# Side-chain substitutions in a minibinder for thiamine diphosphokinase

A tryptophan projects from a helix of Aerococcaceae thiamine diphosphokinase, and in the starting model a 64-residue minibinder gathered several side chains around its ring. All structures and effects described here came from computation, and none was measured in an experiment.

Target sequence: MATACVIVCGGGPNPALDQIENLIQAYDQVYFVGADRGALRLVKAGYVLDVALGDFDSVSEEERQVIEAHSQEFQAFPSEKDDTDGHLALDLAMNRWPEADYVALGFLGERGGRLDHFLANIWLAHQPRFQAGLSRLTLLEAHHKVRFLEPGQHVLAYEPCLYLSVISLTPVQGLTIQGAKYTLPATDYASPQSLISNEYKASQEPVEIAFESGLVMIFWVNQV

Starting binder: MRGHFGLTEEEAIGSIRALAPILVRFAESEEEIRDALREMLAPFMESEEFRRLLSEVLEAFRRR

The predicted pose of the binder on its target:
Amino acid sequence: MATACVIVCGGGPNPALDQIENLIQAYDQVYFVGADRGALRLVKAGYVLDVALGDFDSVSEEERQVIEAHSQEFQAFPSEKDDTDGHLALDLAMNRWPEADYVALGFLGERGGRLDHFLANIWLAHQPRFQAGLSRLTLLEAHHKVRFLEPGQHVLAYEPCLYLSVISLTPVQGLTIQGAKYTLPATDYASPQSLISNEYKASQEPVEIAFESGLVMIFWVNQV
Amino acid sequence: MRGHFGLTEEEAIGSIRALAPILVRFAESEEEIRDALREMLAPFMESEEFRRLLSEVLEAFRRR
Repeated sequence: MATACVIVCGGGPNPALDQIENLIQAYDQVYFVGADRGALRLVKAGYVLDVALGDFDSVSEEERQVIEAHSQEFQAFPSEKDDTDGHLALDLAMNRWPEADYVALGFLGERGGRLDHFLANIWLAHQPRFQAGLSRLTLLEAHHKVRFLEPGQHVLAYEPCLYLSVISLTPVQGLTIQGAKYTLPATDYASPQSLISNEYKASQEPVEIAFESGLVMIFWVNQV
Repeated sequence: MRGHFGLTEEEAIGSIRALAPILVRFAESEEEIRDALREMLAPFMESEEFRRLLSEVLEAFRRR
């Protein structure tokens, strides 16, 4: 666990802002980056932003002025077709604080989110600019959580959840799942695979995941 | 050829196929699924593989 965390709030609906105080308690230092409407949500929750950025097309002029007044740095610019304000904010966070942990709120959406934004925010894992920080990134929402795993051995400590899904986003070699309700002996997949709806055992032992190559996503669901 | 987000057609279709069980849980309608897949796979919309993928995702949605 890094000594610092960067909280990046995107524009998706109903970001899990109630998790911020837990992060402040867990880290020596917390930084705030807000993208578009996510910047407004952080400011209204009482936080001062280190950086606010975006085209701010979803906020009023009065709201934009509130964001600017509560941000140490404010960057307004037009959005590009292939780059969202959330991705720009995350890229800035990883470049400015390259050794931090990153918690992205309002990226995956909750109720009222868009599926294309959901996919775009999962697919960020394929972009070279995010690779160096990918293993320290958590996409966090009220009822689900995403982490990305690089090749190696991983221990997923017990936590309450309805489901834990293991999804290869690429071909993988030697994928192993142990300690979960459903185990997997070392298996190769030539294409992306979805091993959904696994669970921690009632004994609450950790889930162990290992693989030799590829990119794996872990998706926790706390409420259906 | 690489489309949006730097994925080839094969990579993008494979990713969506793997994510389909999650996607259908968050989808509210078939039209939402069609719109999202058209947006994300715009460079590849005319391919036979896209048509098969869309059919698979819609069928999964109907049976959730």

That tryptophan, target W123, was surrounded by binder F5 and L7 from the N-terminal loop, A12, S15 and I16 from helix 1, and M40 from helix 2. Helix 1 continued across a nonpolar surface that included target F118, L119, I167 and F219. Each variant was built from the current lead, the best design up to that point, and compared with it.

1. F26W had a positive predicted effect and became the current lead. In helix 1, F26 had rested against target F118, H144 and F219. The tryptophan kept F118 and H144, reached the target loop at G109, E110 and R111, and formed a backbone-to-backbone hydrogen bond with G112. Binder R25 and E28 also gained contacts with this loop, suggesting that the broader ring helped seat the end of the helix.

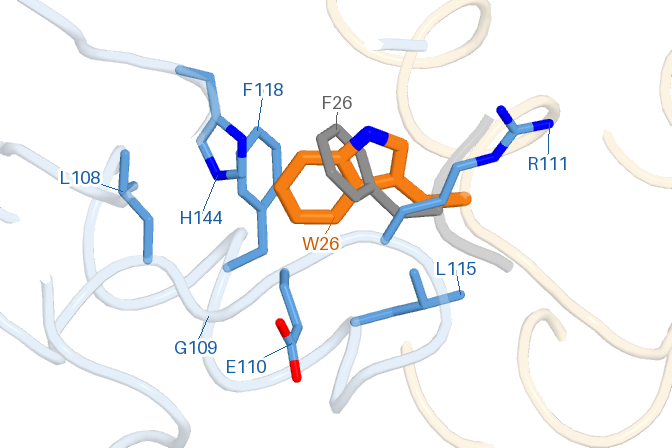
F26W near target G109, E110, R111, F118 and H144, with the old side chain in gray, the new one in orange and target residues in blue. These views use one predicted model apiece and draw its polar contacts as dashes; the text follows the consensus of the predictions, so the two can differ.

2. For I16T+L37P, the predicted effect was strongly negative. I16 had lain against target L119 and W123, while L37 in helix 2 only grazed L119. The variant could not be placed reliably on the target. Threonine offers less nonpolar surface and proline tends to break helices, so either substitution could have been responsible.

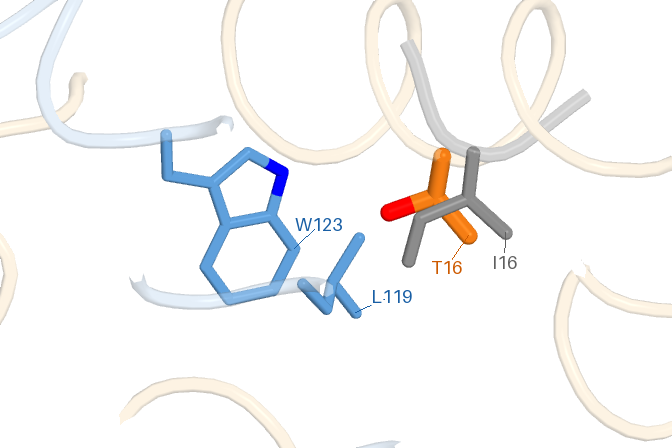
I16T with target L119 and W123.

3. I22Y produced a large negative effect in the prediction. The helix 1 isoleucine had touched target F118 and F219. Tyrosine kept F219, reached I167 and I196, and hydrogen-bonded to S165, but it lost F118. The new bond apparently could not compensate for fitting a long, polar-tipped ring where a compact branched side chain had been.

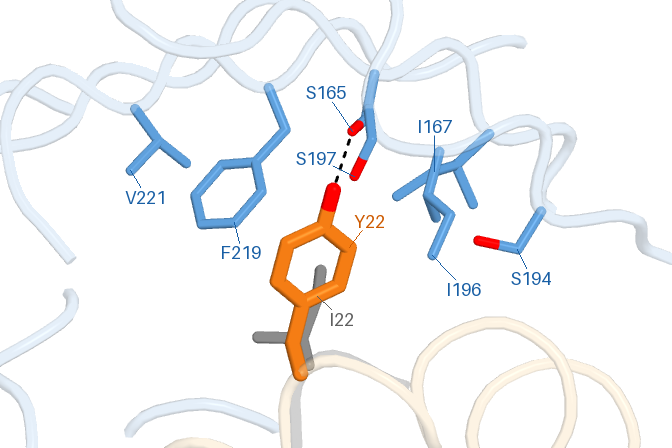
I22Y among target S165, I167, I196 and F219.

4. The predicted effect of L41D was also strongly negative. L41 in helix 2 had only brushed target W123, and aspartate made no lasting contact. Binder M40 lost target A120, although binder H4 gained D82. A charge replacing leucine may have disturbed the binder's own packing, shifting the neighboring methionine.

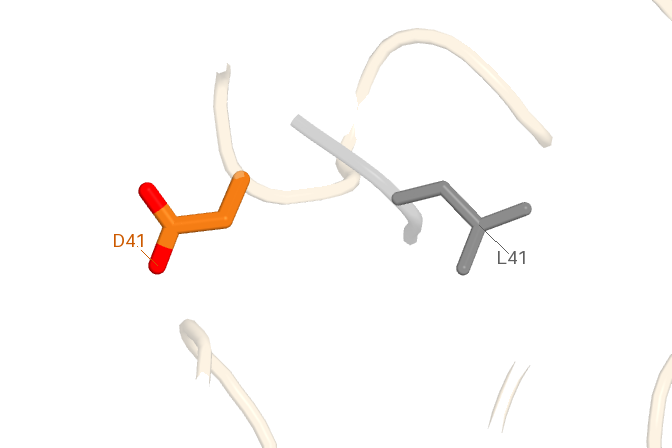
L41D, with the old binder laid onto the new pose and no target residue near enough to draw.

5. P21E+L23F, both in helix 1, was negative by a wide predicted margin. Glutamate touched target I196 as proline had. Phenylalanine kept L119 but exchanged F118 for L115, which binder W26 and A27 now also reached. The larger ring may have displaced the helix, or the charge may have suited I196 poorly; the pairing left this unresolved.

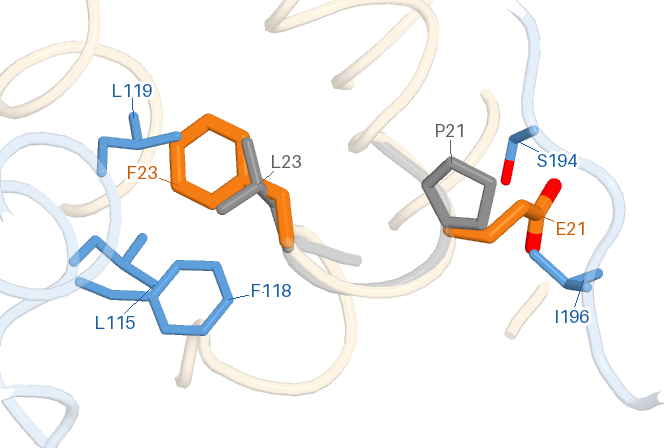
P21E+L23F with target L115, F118, L119 and I196.

6. With I16W+W26H came a large negative predicted effect. I16 had contacted target L119 and W123, and W26 had spanned the G109–G112 loop, F118 and H144, but no trustworthy arrangement emerged for the variant. Crowding at position 16 and a smaller, more polar ring at 26 were both plausible causes.

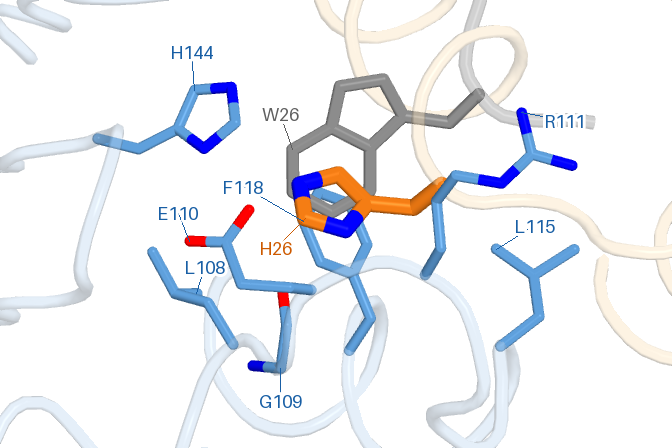
W26H near target G109, E110, R111, F118 and H144.

7. R25E gave a positive predicted effect and joined F26W in the current lead. This helix 1 position kept its backbone hydrogen bond to target R111, while its side-chain hydrogen bond moved from S197 to Y163. Reversing the charge probably suited the neighborhood of the positive R111, and later modelling of the lead showed a salt bridge between them.

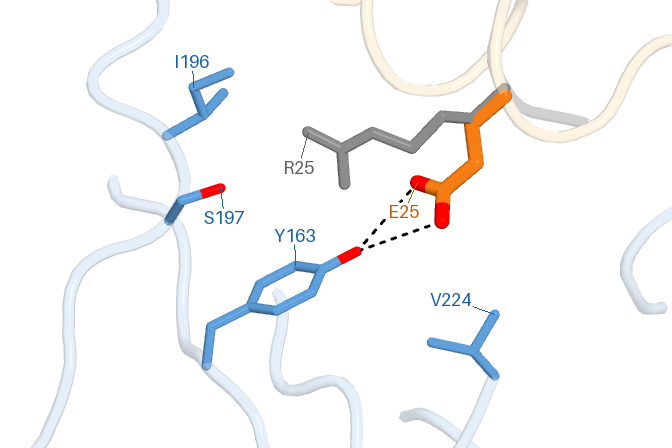
R25E with target Y163, I196, S197 and V224.

8. F5Q was predicted to have a negative effect. The loop phenylalanine had leaned on target W123, whereas glutamine lay against Q127. Binder S15 traded its hydrogen bond to W123 for bonds to H126 and the L169 backbone, and binder L19 lost L119 while gaining L169. Removing the aromatic partner of W123 seemed to let helix 1 slip.

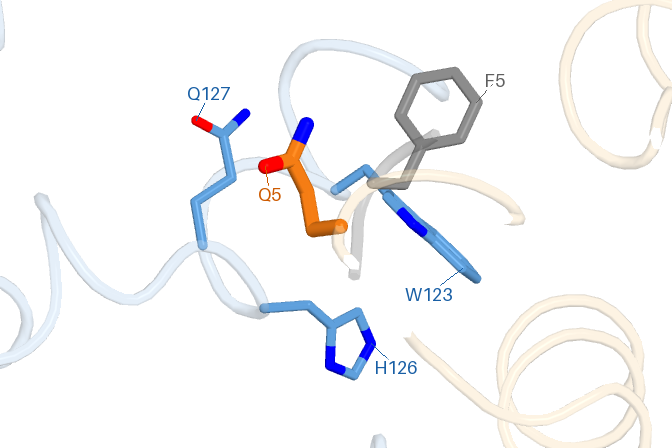
F5Q beside target W123, H126 and Q127.

9. A strongly negative predicted effect followed L19Y. The leucine, midway along helix 1, had nestled among target L119, I122, I167 and M217. Tyrosine retained all of these and added W123 and L169, while binder A18 lost Q193. The contacts alone did not explain so large a decline, though a bulky ring with a hydroxyl may fit this nonpolar pocket badly.

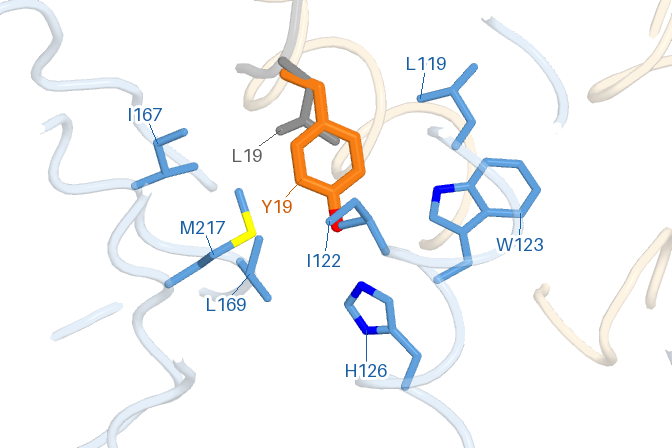
L19Y among target L119, I122, W123, I167, L169 and M217.

10. R38E was essentially neutral in its predicted effect and was not carried forward. Neither arginine nor glutamate at this helix 2 position engaged the target consistently, which probably explains why the charge reversal mattered so little.

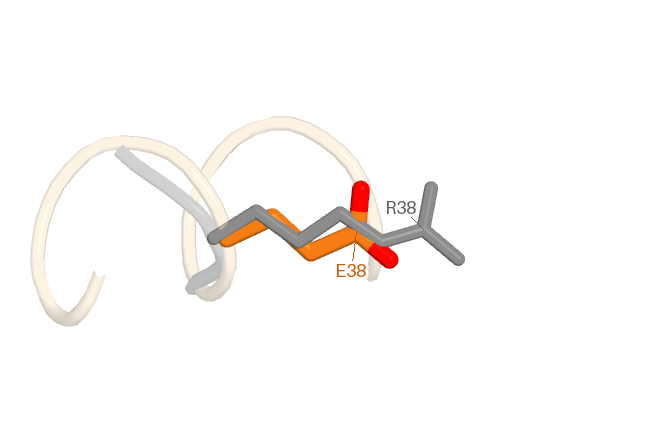
R38E, with no target residue close enough to draw.

11. For A18W, the prediction was sharply negative. The helix 1 alanine had sat against target P192 and Q193, with its backbone hydrogen-bonded to S194. Tryptophan spread over S168–P171 and A190–P192, giving up Q193 and the S194 bond. Binder L19 lost I167 and M217, and L7 lost H126, as though the large ring had levered the binder out of place.

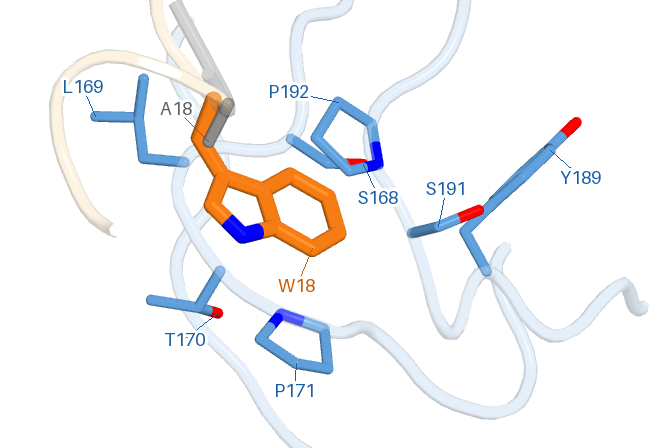
A18W, with the old binder laid onto the new pose, near target S168, L169, T170, P171 and P192.

12. H4K+A42R had a positive predicted effect, and both substitutions entered the current lead. H4 in the N-terminal loop had scarcely reached target D82, whereas lysine formed a salt bridge with it and lay against W123. Binder F5 also gained Q127. Loop position 42 stayed clear of the target before and after. The contacts made lysine the likelier contributor, but neither substitution was tested alone.

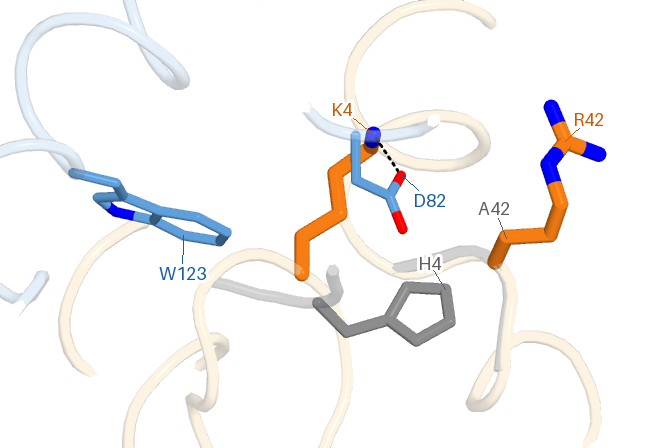
H4K+A42R with target D82 and W123.

13. The predicted effect of S15N+A18G in helix 1 was markedly negative. Asparagine preserved serine's hydrogen bond to target W123 and added bonds to H126 and the L169 backbone. Glycine still bonded to S194 but gave up P192 and Q193. Binder F5 lost H87 and Q127, and I16 lost L119. The longer asparagine may have shifted the helix, or glycine may have loosened it; the extra hydrogen bonds did not rescue the pair.

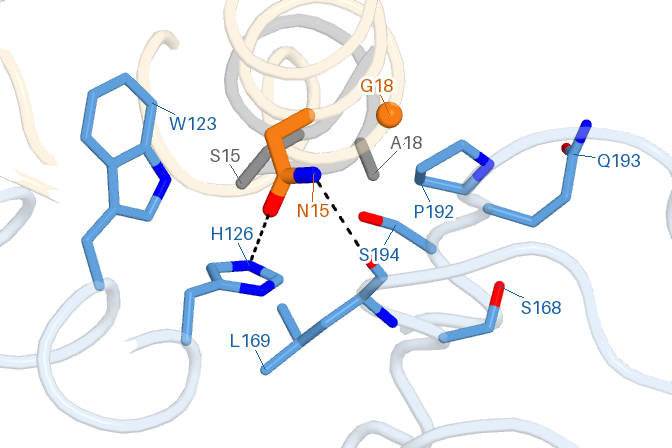
S15N+A18G with target W123, H126, L169, P192, Q193 and S194.

14. E25D+M40Y came out negative in predicted effect. Aspartate kept the salt bridge with target R111 but lost the hydrogen bond to Y163 and the backbone bond to R111. Tyrosine retained methionine's contacts with L119, A120 and W123 and bonded to the A120 backbone, but lost D116. Binder F5 also left H87 and A120. Either the shorter acid or the stiffer ring could have caused the decline.

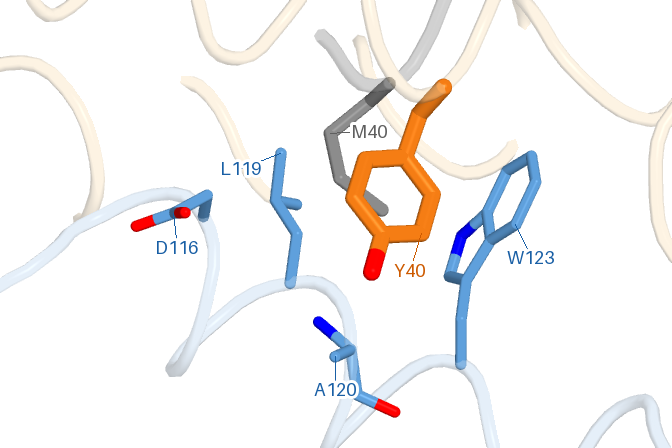
M40Y with target D116, L119, A120 and W123.

15. L7F had a negative predicted effect. Both side chains at this loop position contacted target W123 and H126, so the larger ring found no new partner. Binder F5 lost H87, hinting that the added bulk had nudged the loop.

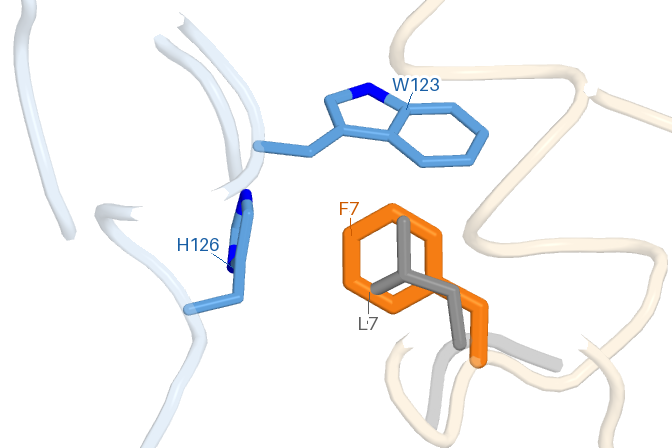
L7F beside target W123 and H126.

The best design overall was variant 12, carrying H4K+R25E+F26W+A42R. Its predicted improvement over the start was large, and its interface was modelled with confidence.

Final binder: MRGKFGLTEEEAIGSIRALAPILVEWAESEEEIRDALREMLRPFMESEEFRRLLSEVLEAFRRR

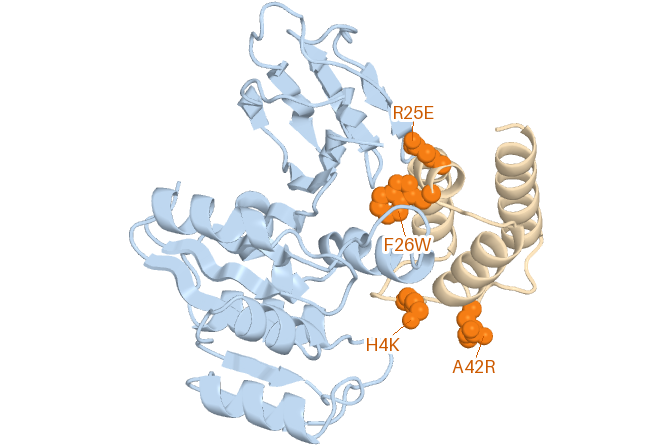
The final complex, with the target in pale blue, the binder in pale orange and the side chains that differ from the start as orange spheres.

For this target, the predictions favored a snug nonpolar center. Around target W123, that meant an aromatic ring at binder position 5 and leucine at 7, alongside S15, I16 and M40. Along helix 1, they preferred a small alanine at 18 and aliphatic side chains at 19 and 22, with L23 retained against target F118 and L119. Toward the edges, they favored tryptophan at 26 against the target's G109–G112 loop, glutamate at 25 near R111 and Y163, and probably lysine at 4 opposite D82.

The predictions argued against aromatic rings at binder positions 7, 18, 19 and 22, glutamine at 5, and aspartate in place of L41 despite its slight contact with the target. Preferences at 15, 16, 21, 23, 37 and 40 were less certain, because those positions changed only in pairs. Added contacts or hydrogen bonds were not enough by themselves, and often came with losses elsewhere in the modelled interface.